# Tuning a minibinder against a Promicromonospora DUF86 protein

The binder covers a patch on a DUF86 domain-containing protein from Promicromonospora, formed by two helical stretches and the loop between them. The helices offer a largely nonpolar surface edged with positive charges, while the loop is acidic.

Target sequence: MTGGVAGSTGGDGAADREKVARYLADLARFGEQARRLVSEGHEAYMAQTFDGERSRGFGEHIVLNIATVAERLPEWFKEQHPDIGWPALKGMRNLIAHVYDGVDDELVWRALEKRVPWMVEELLH

Starting minibinder, 67 residues: MSKEIEKEMDEFVAPFSKKLQKSLKAMHVFAYADHKEELKGEGLSDQELGELALKDVQEAYEFFMPD

Here is the predicted structure of the unmutated complex.
């Protein structure tokens, strides 16, 4: 037996599983937001207009929320899903939270278009 | 962070747009700072920390920008 405590490190008690379930419900909600935003199209997202600015702002908000959930999920859960780019999500969160003059818009779009729906499907189904 | 690692990062991002280069370089700096704090006291050199951070950035790019 390692020095770790199964109940504290594995974290798979009833309360911990309920926390994971709540975060996964949040991810499903964020995934639907991303789907709706992406359905408006790449041209609309990239438009140099006030509407485009709102779309890109909301896109960053969605990715930031997803990355925050990713940081909150317990390690035992993340170990079951090694194909998810957990460090990549942390990197994106740091960019959105700390780089005031913006993150590359195509990078955020690709996350919303391809990886967010894939992640939600992988983690919820 | 060492000049050698900065050169490696510059070489990695050279084919990308200027805005993407800026984003990835910023990600590198944040990843380096995270590793430095998390691995404080383990005797890692700036080179080693910079290489860990560079690998994180390369993997992040591959995750978000698959072809």
């Amino acid at each position: 037996m390692t020095g770790g405590v199964a109940g504290s490190t594995g974290g798979d008690g009833a309360a911990d599983r309920e926390k994971v379930a709540r975060y996964l419900a949040d991810l499903a909600r964020f995934g639907e937001q991303a789907r709706r935003l992406v359905s408006e199209g790449h041209e609309a997202y990239m438009a140099q207009t006030f509407d485009g600015e709102r779309s890109r702002g909301f896109g960053e908000h969605i990715v930031l929320n997803i990355a925050t959930v990713a940081e909150r999920l317990p390690e035992w859960f993340k170990e079951q899903h090694p194909d998810i780019g957990w460090p990549a999500l942390k990197g994106m969160r740091n960019l959105i939270a700390h780089v005031y003059d913006g993150v590359d818009d195509e990078l955020v779009w690709r996350a919303l278009e391809k990886r967010v729906p894939w992640m939600v499907e992988e983690l919820l189904h | 962070m060492s000049k050698e690692i900065e050169k490696e990062m510059d070489e990695f991002v050279a084919p990308f747009s200027k805005k993407l280069q800026k984003s990835l370089k910023a990600m590198h700096v944040f990843a380096y700072a995270d590793h430095k704090e998390e691995l404080k006291g383990e005797g890692l050199s700036d080179q080693e920390l910079g290489e860990l951070a560079l690998k994180d950035v390369q993997e992040a790019y591959e995750f978000f920008m698959p072809d």

The binder's second helix runs from Asp101 and Asp104 in the target loop, past Leu95, to Lys90. Its third helix and tail cover target Ala88, Met92, Leu107, Arg110 and Arg115.

All structures and effects described here are model predictions, untested by experiment. Each design is made from, and compared with, the best one so far, called the baseline.

## 1. S23Q

With S23Q, the design is expected to be a much weaker binder. Ser23, in the binder's second helix, hydrogen-bonds to the backbone of target Asp104. Glutamine may be too long for that close approach, but the mutant cannot be placed reliably on the target, so the cause is uncertain. Serine stays.

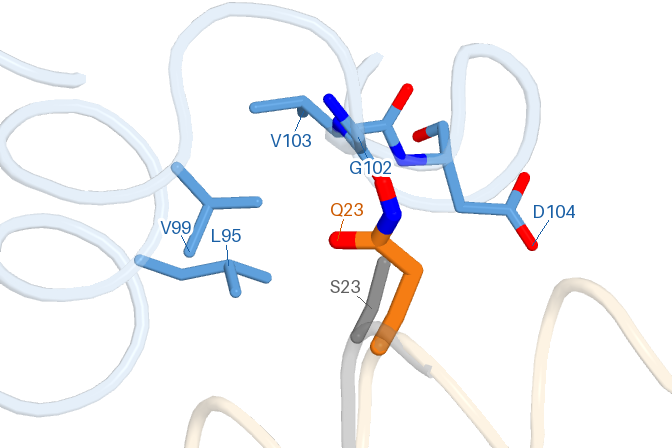
S23Q, with the old side chain in gray, the new one in orange, and target Leu95, Val99, Gly102, Val103 and Asp104 in blue. These views use one predicted model apiece and draw its polar contacts as dashes; the text counts only contacts that most of the models share.

## 2. M27F

M27F is computed to be highly unfavorable. One turn further along the helix, binder Met27 lies against target Gly91 and Leu95, and with phenylalanine no dependable binding arrangement emerges. A flexible chain plausibly fits this spot better than a rigid ring.

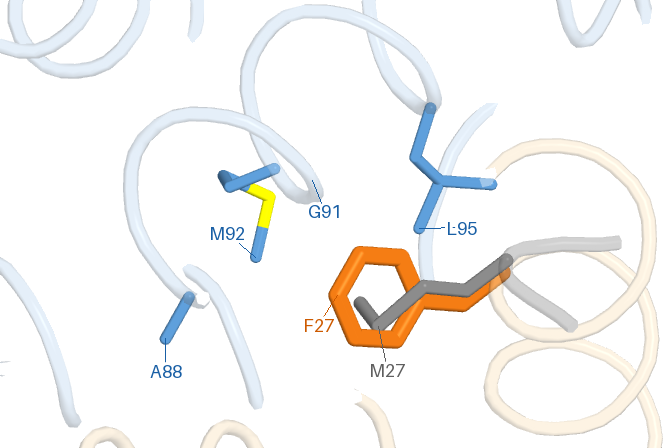
M27F beside target Ala88, Gly91, Met92 and Leu95.

## 3. H35Y

H35Y leaves the modelled interface about as good as before. Neither residue at this second-helix position keeps hold of the target. A salt bridge from binder Glu38 to target Lys90 disappears without evident net cost, and the mutation is not carried forward.

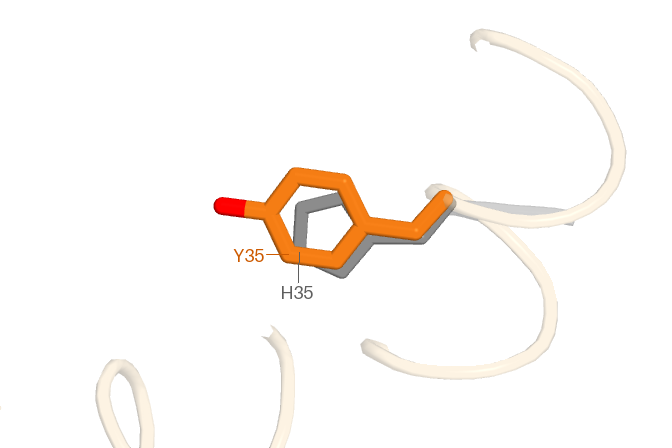
H35Y, with no target residue near enough to be drawn.

## 4. D67E

D67E is computed to be neutral. The binder's last residue makes no lasting contact as either aspartate or the longer glutamate, which may explain the indifference. Asp67 remains.

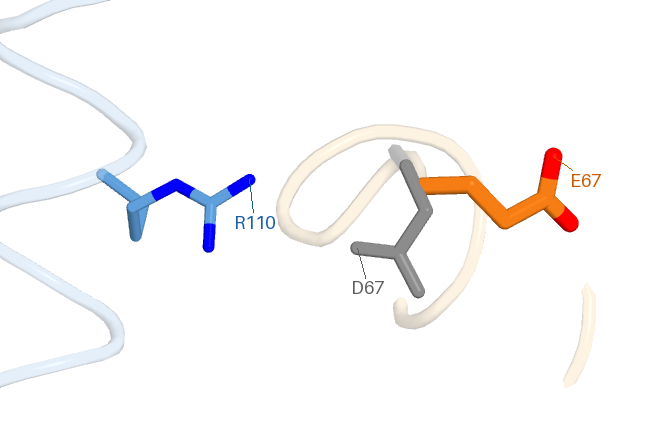
D67E near target Arg110.

## 5. F64V + P66K

The modelled interface deteriorates with F64V + P66K. Phe64, in the binder's third helix, nestles among target Ala88, Leu89, Met92, Leu107, Ala111 and Arg115, whereas valine reaches only Leu107, Arg110 and Ala111. Binder Phe63 also loses touch with Ala88.

In the tail, Lys66 gives up proline's backbone hydrogen bond to target Arg110, though binder Met65 gains one. An underfilled pocket is a likely explanation, but the mutations are not tested separately. Both are discarded.

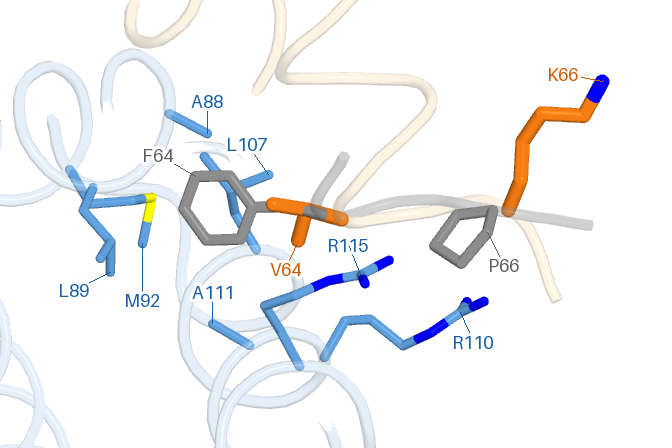
F64V + P66K among target Ala88, Leu89, Met92, Leu107, Arg110, Ala111 and Arg115.

## 6. S17K + K22Q

The S17K + K22Q design is expected to be a stronger binder and becomes the baseline. Ser17, in a binder loop, only grazes target Asp104, while Lys22, in the second helix, forms a salt bridge with target Asp101. Neither replacement makes a persistent contact, so their own contacts do not explain the gain.

In the new baseline, however, binder Lys19 pairs with Asp101. It may be the better-placed partner for that acid.

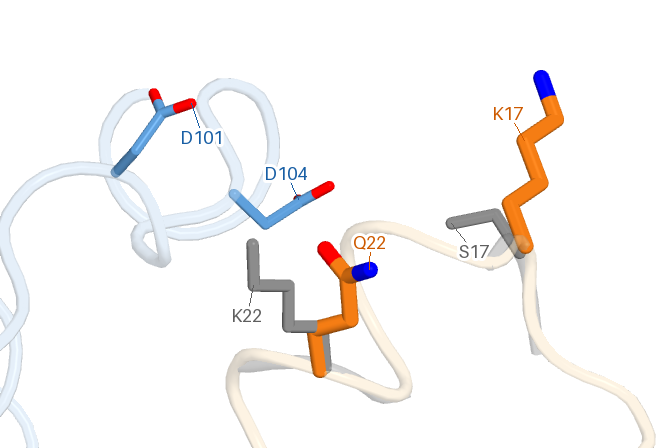
S17K + K22Q with target Asp101 and Asp104.

## 7. K19R

K19R makes no appreciable difference to predicted binding. Lys19, in the binder's second helix, bonds to both the charged group and the backbone of target Asp101 and rests against Asp104. Arginine preserves this, adding packing against Asp101 and a hydrogen bond to the backbone of target Val103. The shared positive charge seems to matter more than these extras, and lysine stays.

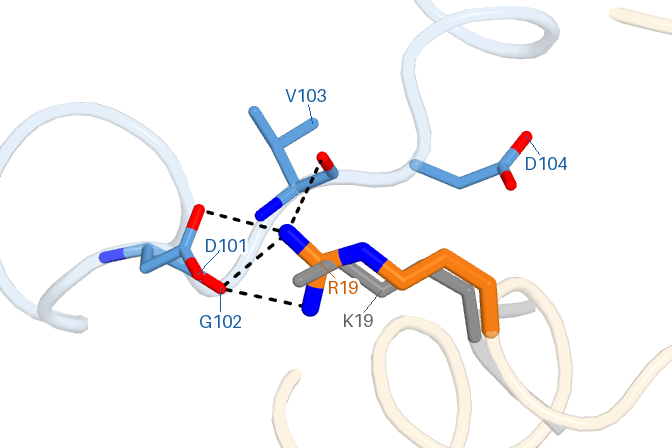
K19R alongside target Asp101, Gly102, Val103 and Asp104.

## 8. K19E + F30V

Together, K19E + F30V are computed to be strongly unfavorable. Binder Glu19 loses the bonds to target Asp101 and puts a negative charge next to Asp104. Further along the helix, Val30 keeps phenylalanine's contacts with target Asn94 and His98 but not Val99. Repulsion from the acidic loop is a natural suspect, although the missing ring may contribute. Neither mutation is kept.

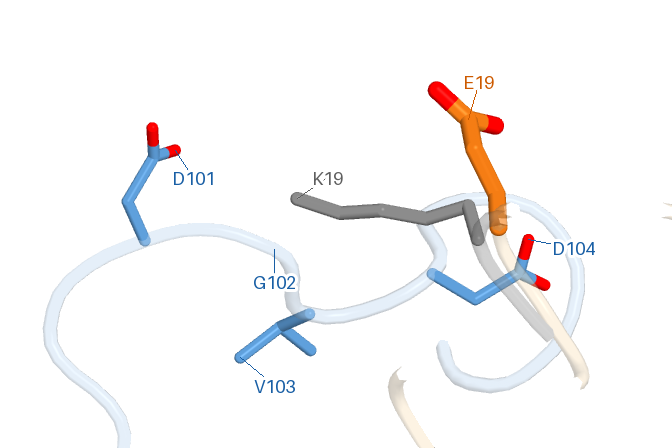
K19E facing target Asp101, Gly102, Val103 and Asp104.

## 9. L20A

L20A is expected to give a weaker binder. Leu20, in the binder's second helix, leans on target Asp104, which alanine scarcely reaches. A new contact between binder Lys19 and target Val103 does not make up the difference. Leucine is retained, and the result suggests that nonpolar bulk can be useful even against a charged residue.

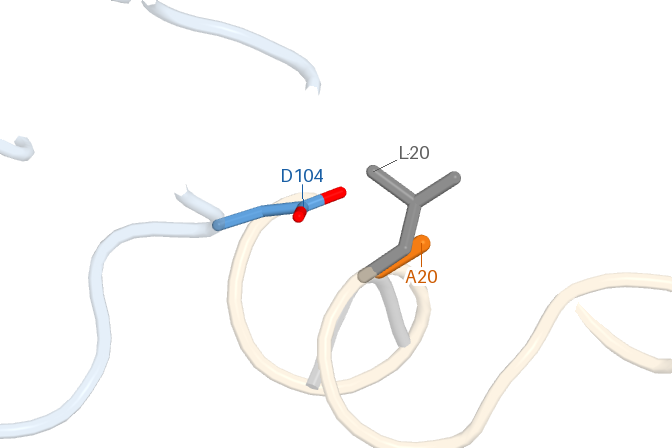
L20A next to target Asp104.

## 10. K19Y

With K19Y, the modelled interface deteriorates. Tyrosine still touches target Asp104 but loses the salt bridge and hydrogen bond to Asp101. Binder Leu20, Ser23 and Met27 gain contacts with target Asp104, Leu95 and Met92, respectively, without rescuing the design. Set beside the arginine and glutamate results, this points to a preference for positive charge, and Lys19 remains.

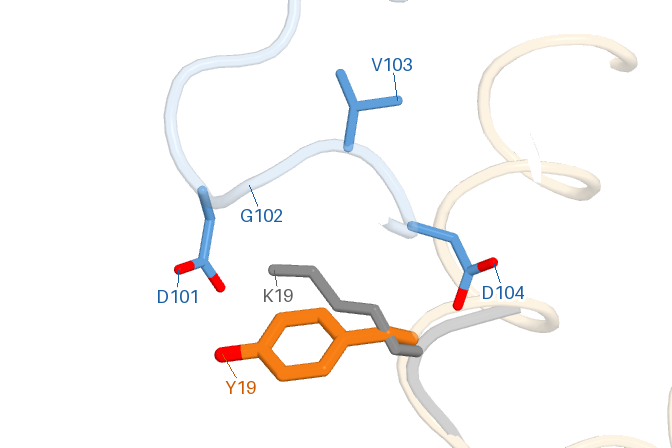
K19Y by target Asp101, Gly102, Val103 and Asp104.

## 11. F30Y + F63V

F30Y + F63V is computed to be favorable, and both mutations enter the baseline. Binder Tyr30 stays against target Asn94 and His98 while releasing Val99. In the third helix, Val63 keeps target Ala88 and Arg115 but gives up Gly85, Trp118, Met119 and a backbone hydrogen bond to Arg115.

The gains appear elsewhere: binder Lys19 meets target Val103, Ser23 meets Leu95, and Asp34 recovers a hydrogen bond to Asn94 seen in the starting design. Perhaps the second helix now seats better, though neither mutation can be credited alone.

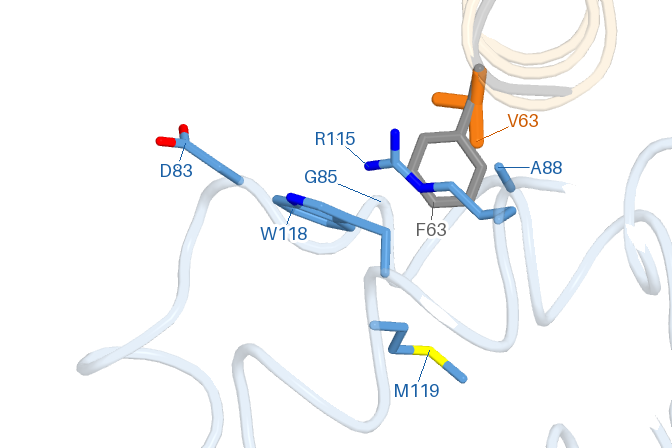
F63V with target Asp83, Gly85, Ala88, Arg115, Trp118 and Met119.

## 12. P66G

The modelled interface improves with P66G, which is carried forward. By this stage, Pro66 in the binder's tail only brushes target Arg110. Glycine forms a backbone hydrogen bond to that arginine, as does neighboring Met65. Proline restricts backbone angles, so glycine's freedom probably helps the tail settle around Arg110.

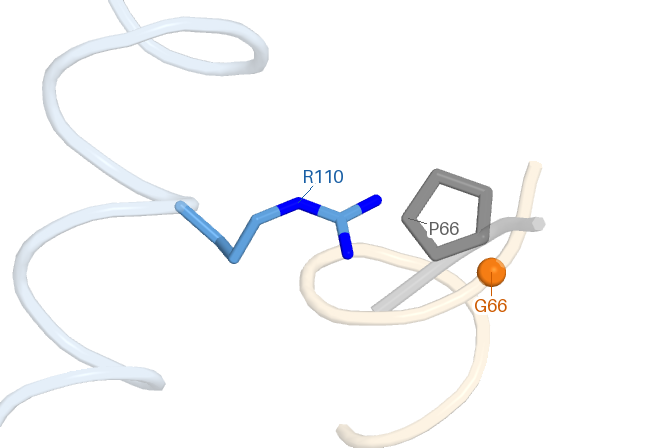
P66G beside target Arg110.

## 13. F64Y + G66P

A much weaker binder is expected from F64Y + G66P. Binder Tyr64 keeps most of phenylalanine's neighbors but loses target Leu89. Pro66 still bonds to target Arg110 through its backbone, yet that arginine loses its hydrogen bond with binder Met65 and its salt bridge with binder Asp67.

Undoing the previous mutation presumably accounts for some of the loss. Its size suggests that a hydroxyl in the mostly nonpolar pocket is costly too. The baseline stands.

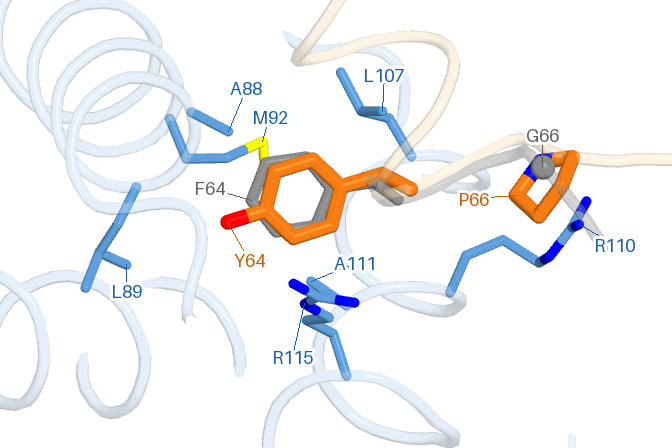
F64Y + G66P amid target Ala88, Leu89, Met92, Leu107, Arg110, Ala111 and Arg115.

## 14. K19R + Q22T

K19R + Q22T is computed to be roughly neutral and is not adopted. Binder Arg19 keeps the salt bridge to target Asp101 and again adds a hydrogen bond to the Val103 backbone. Thr22 rests on target Gly102, which glutamine only skims, while binder Ser23 loses its backbone-to-backbone bond with that glycine. These small gains and losses may cancel.

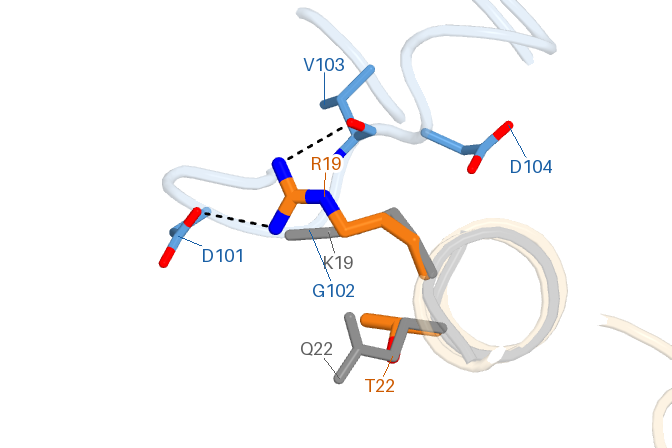
K19R + Q22T along target Asp101, Gly102, Val103 and Asp104.

## 15. L20Q + E38R

Under L20Q + E38R, the modelled interface deteriorates. In the baseline, binder Leu20 lies against target Asp104 and Leu107 and bonds to Asp104 through its backbone. Glutamine offers only a hydrogen bond to Asp104. Further along the helix, Arg38 cannot replace glutamate's salt bridge to target Lys90.

Binder Ser23 also loses its backbone-to-backbone bond with target Gly102, and Met27 parts from Met92. Since design 3 tolerates losing the Glu38 bridge and design 9 suffers from trimming Leu20, lost packing seems the likelier cause, though it is not isolated. Both mutations are dropped.

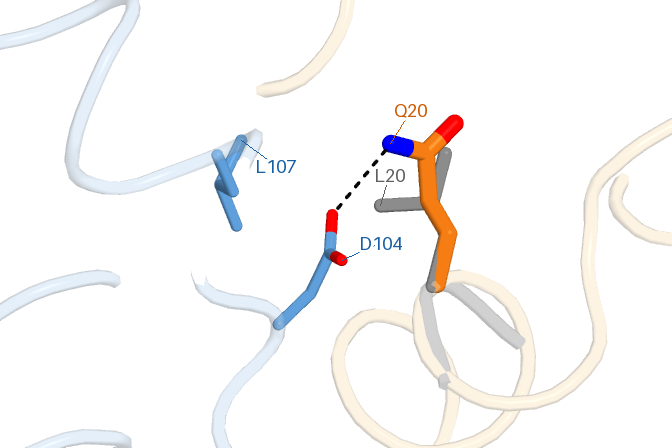
L20Q near target Asp104 and Leu107.

## 16. D56N + G66K

D56N + G66K is computed to be very unfavorable and is set aside. Asp56, in the binder's third helix, has only a glancing contact with target Pro87, while Gly66 bonds to Arg110. The mutant complex is too uncertain to read contacts from. Both mutations make the binder more positive near a basic surface, which could hurt, but their shares are unknown.

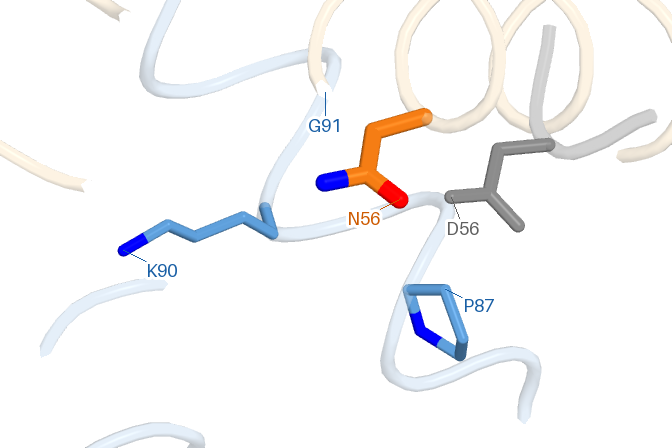
D56N with target Pro87, Lys90 and Gly91.

## The resulting binder

The best overall is design 12, which carries S17K + K22Q + F30Y + F63V + P66G. It is expected to be a much stronger binder than the starting design, and its interface is predicted with confidence.

Final sequence: MSKEIEKEMDEFVAPFKKKLQQSLKAMHVYAYADHKEELKGEGLSDQELGELALKDVQEAYEVFMGD

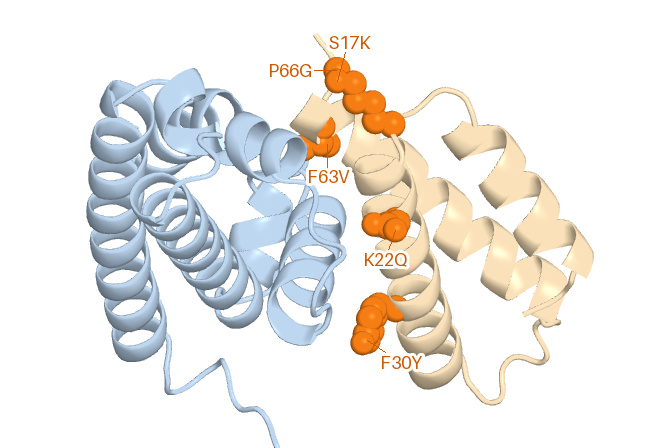
The final complex, with the target in pale blue, the binder in pale orange and the side chains that differ from the start as orange spheres.

## What this target wants

At the target's acidic loop, the predictions favor lysine or arginine at binder position 19, leucine's nonpolar bulk at 20 and a small, hydrogen-bonding serine at 23. Along the adjoining target helix, they favor flexible Met27 over Gly91, Met92 and Leu95. The best design also sets an aromatic ring at 30 against target Asn94 and His98, and acids at 34 and 38 near Lys90, though these are not tested individually.

Toward the binder's end, the models favor Phe64 in the nonpolar pocket and Gly66 in a tail that bonds to target Arg110. Valine suffices at 63, at least alongside Tyr30.

The predictions argue against removing the positive charge at 19, trimming Leu20, or placing glutamine at 23 or phenylalanine at 27. On the less direct evidence of paired mutations, they also discourage a polar residue at 20, valine or tyrosine at 64, and lysine at 66.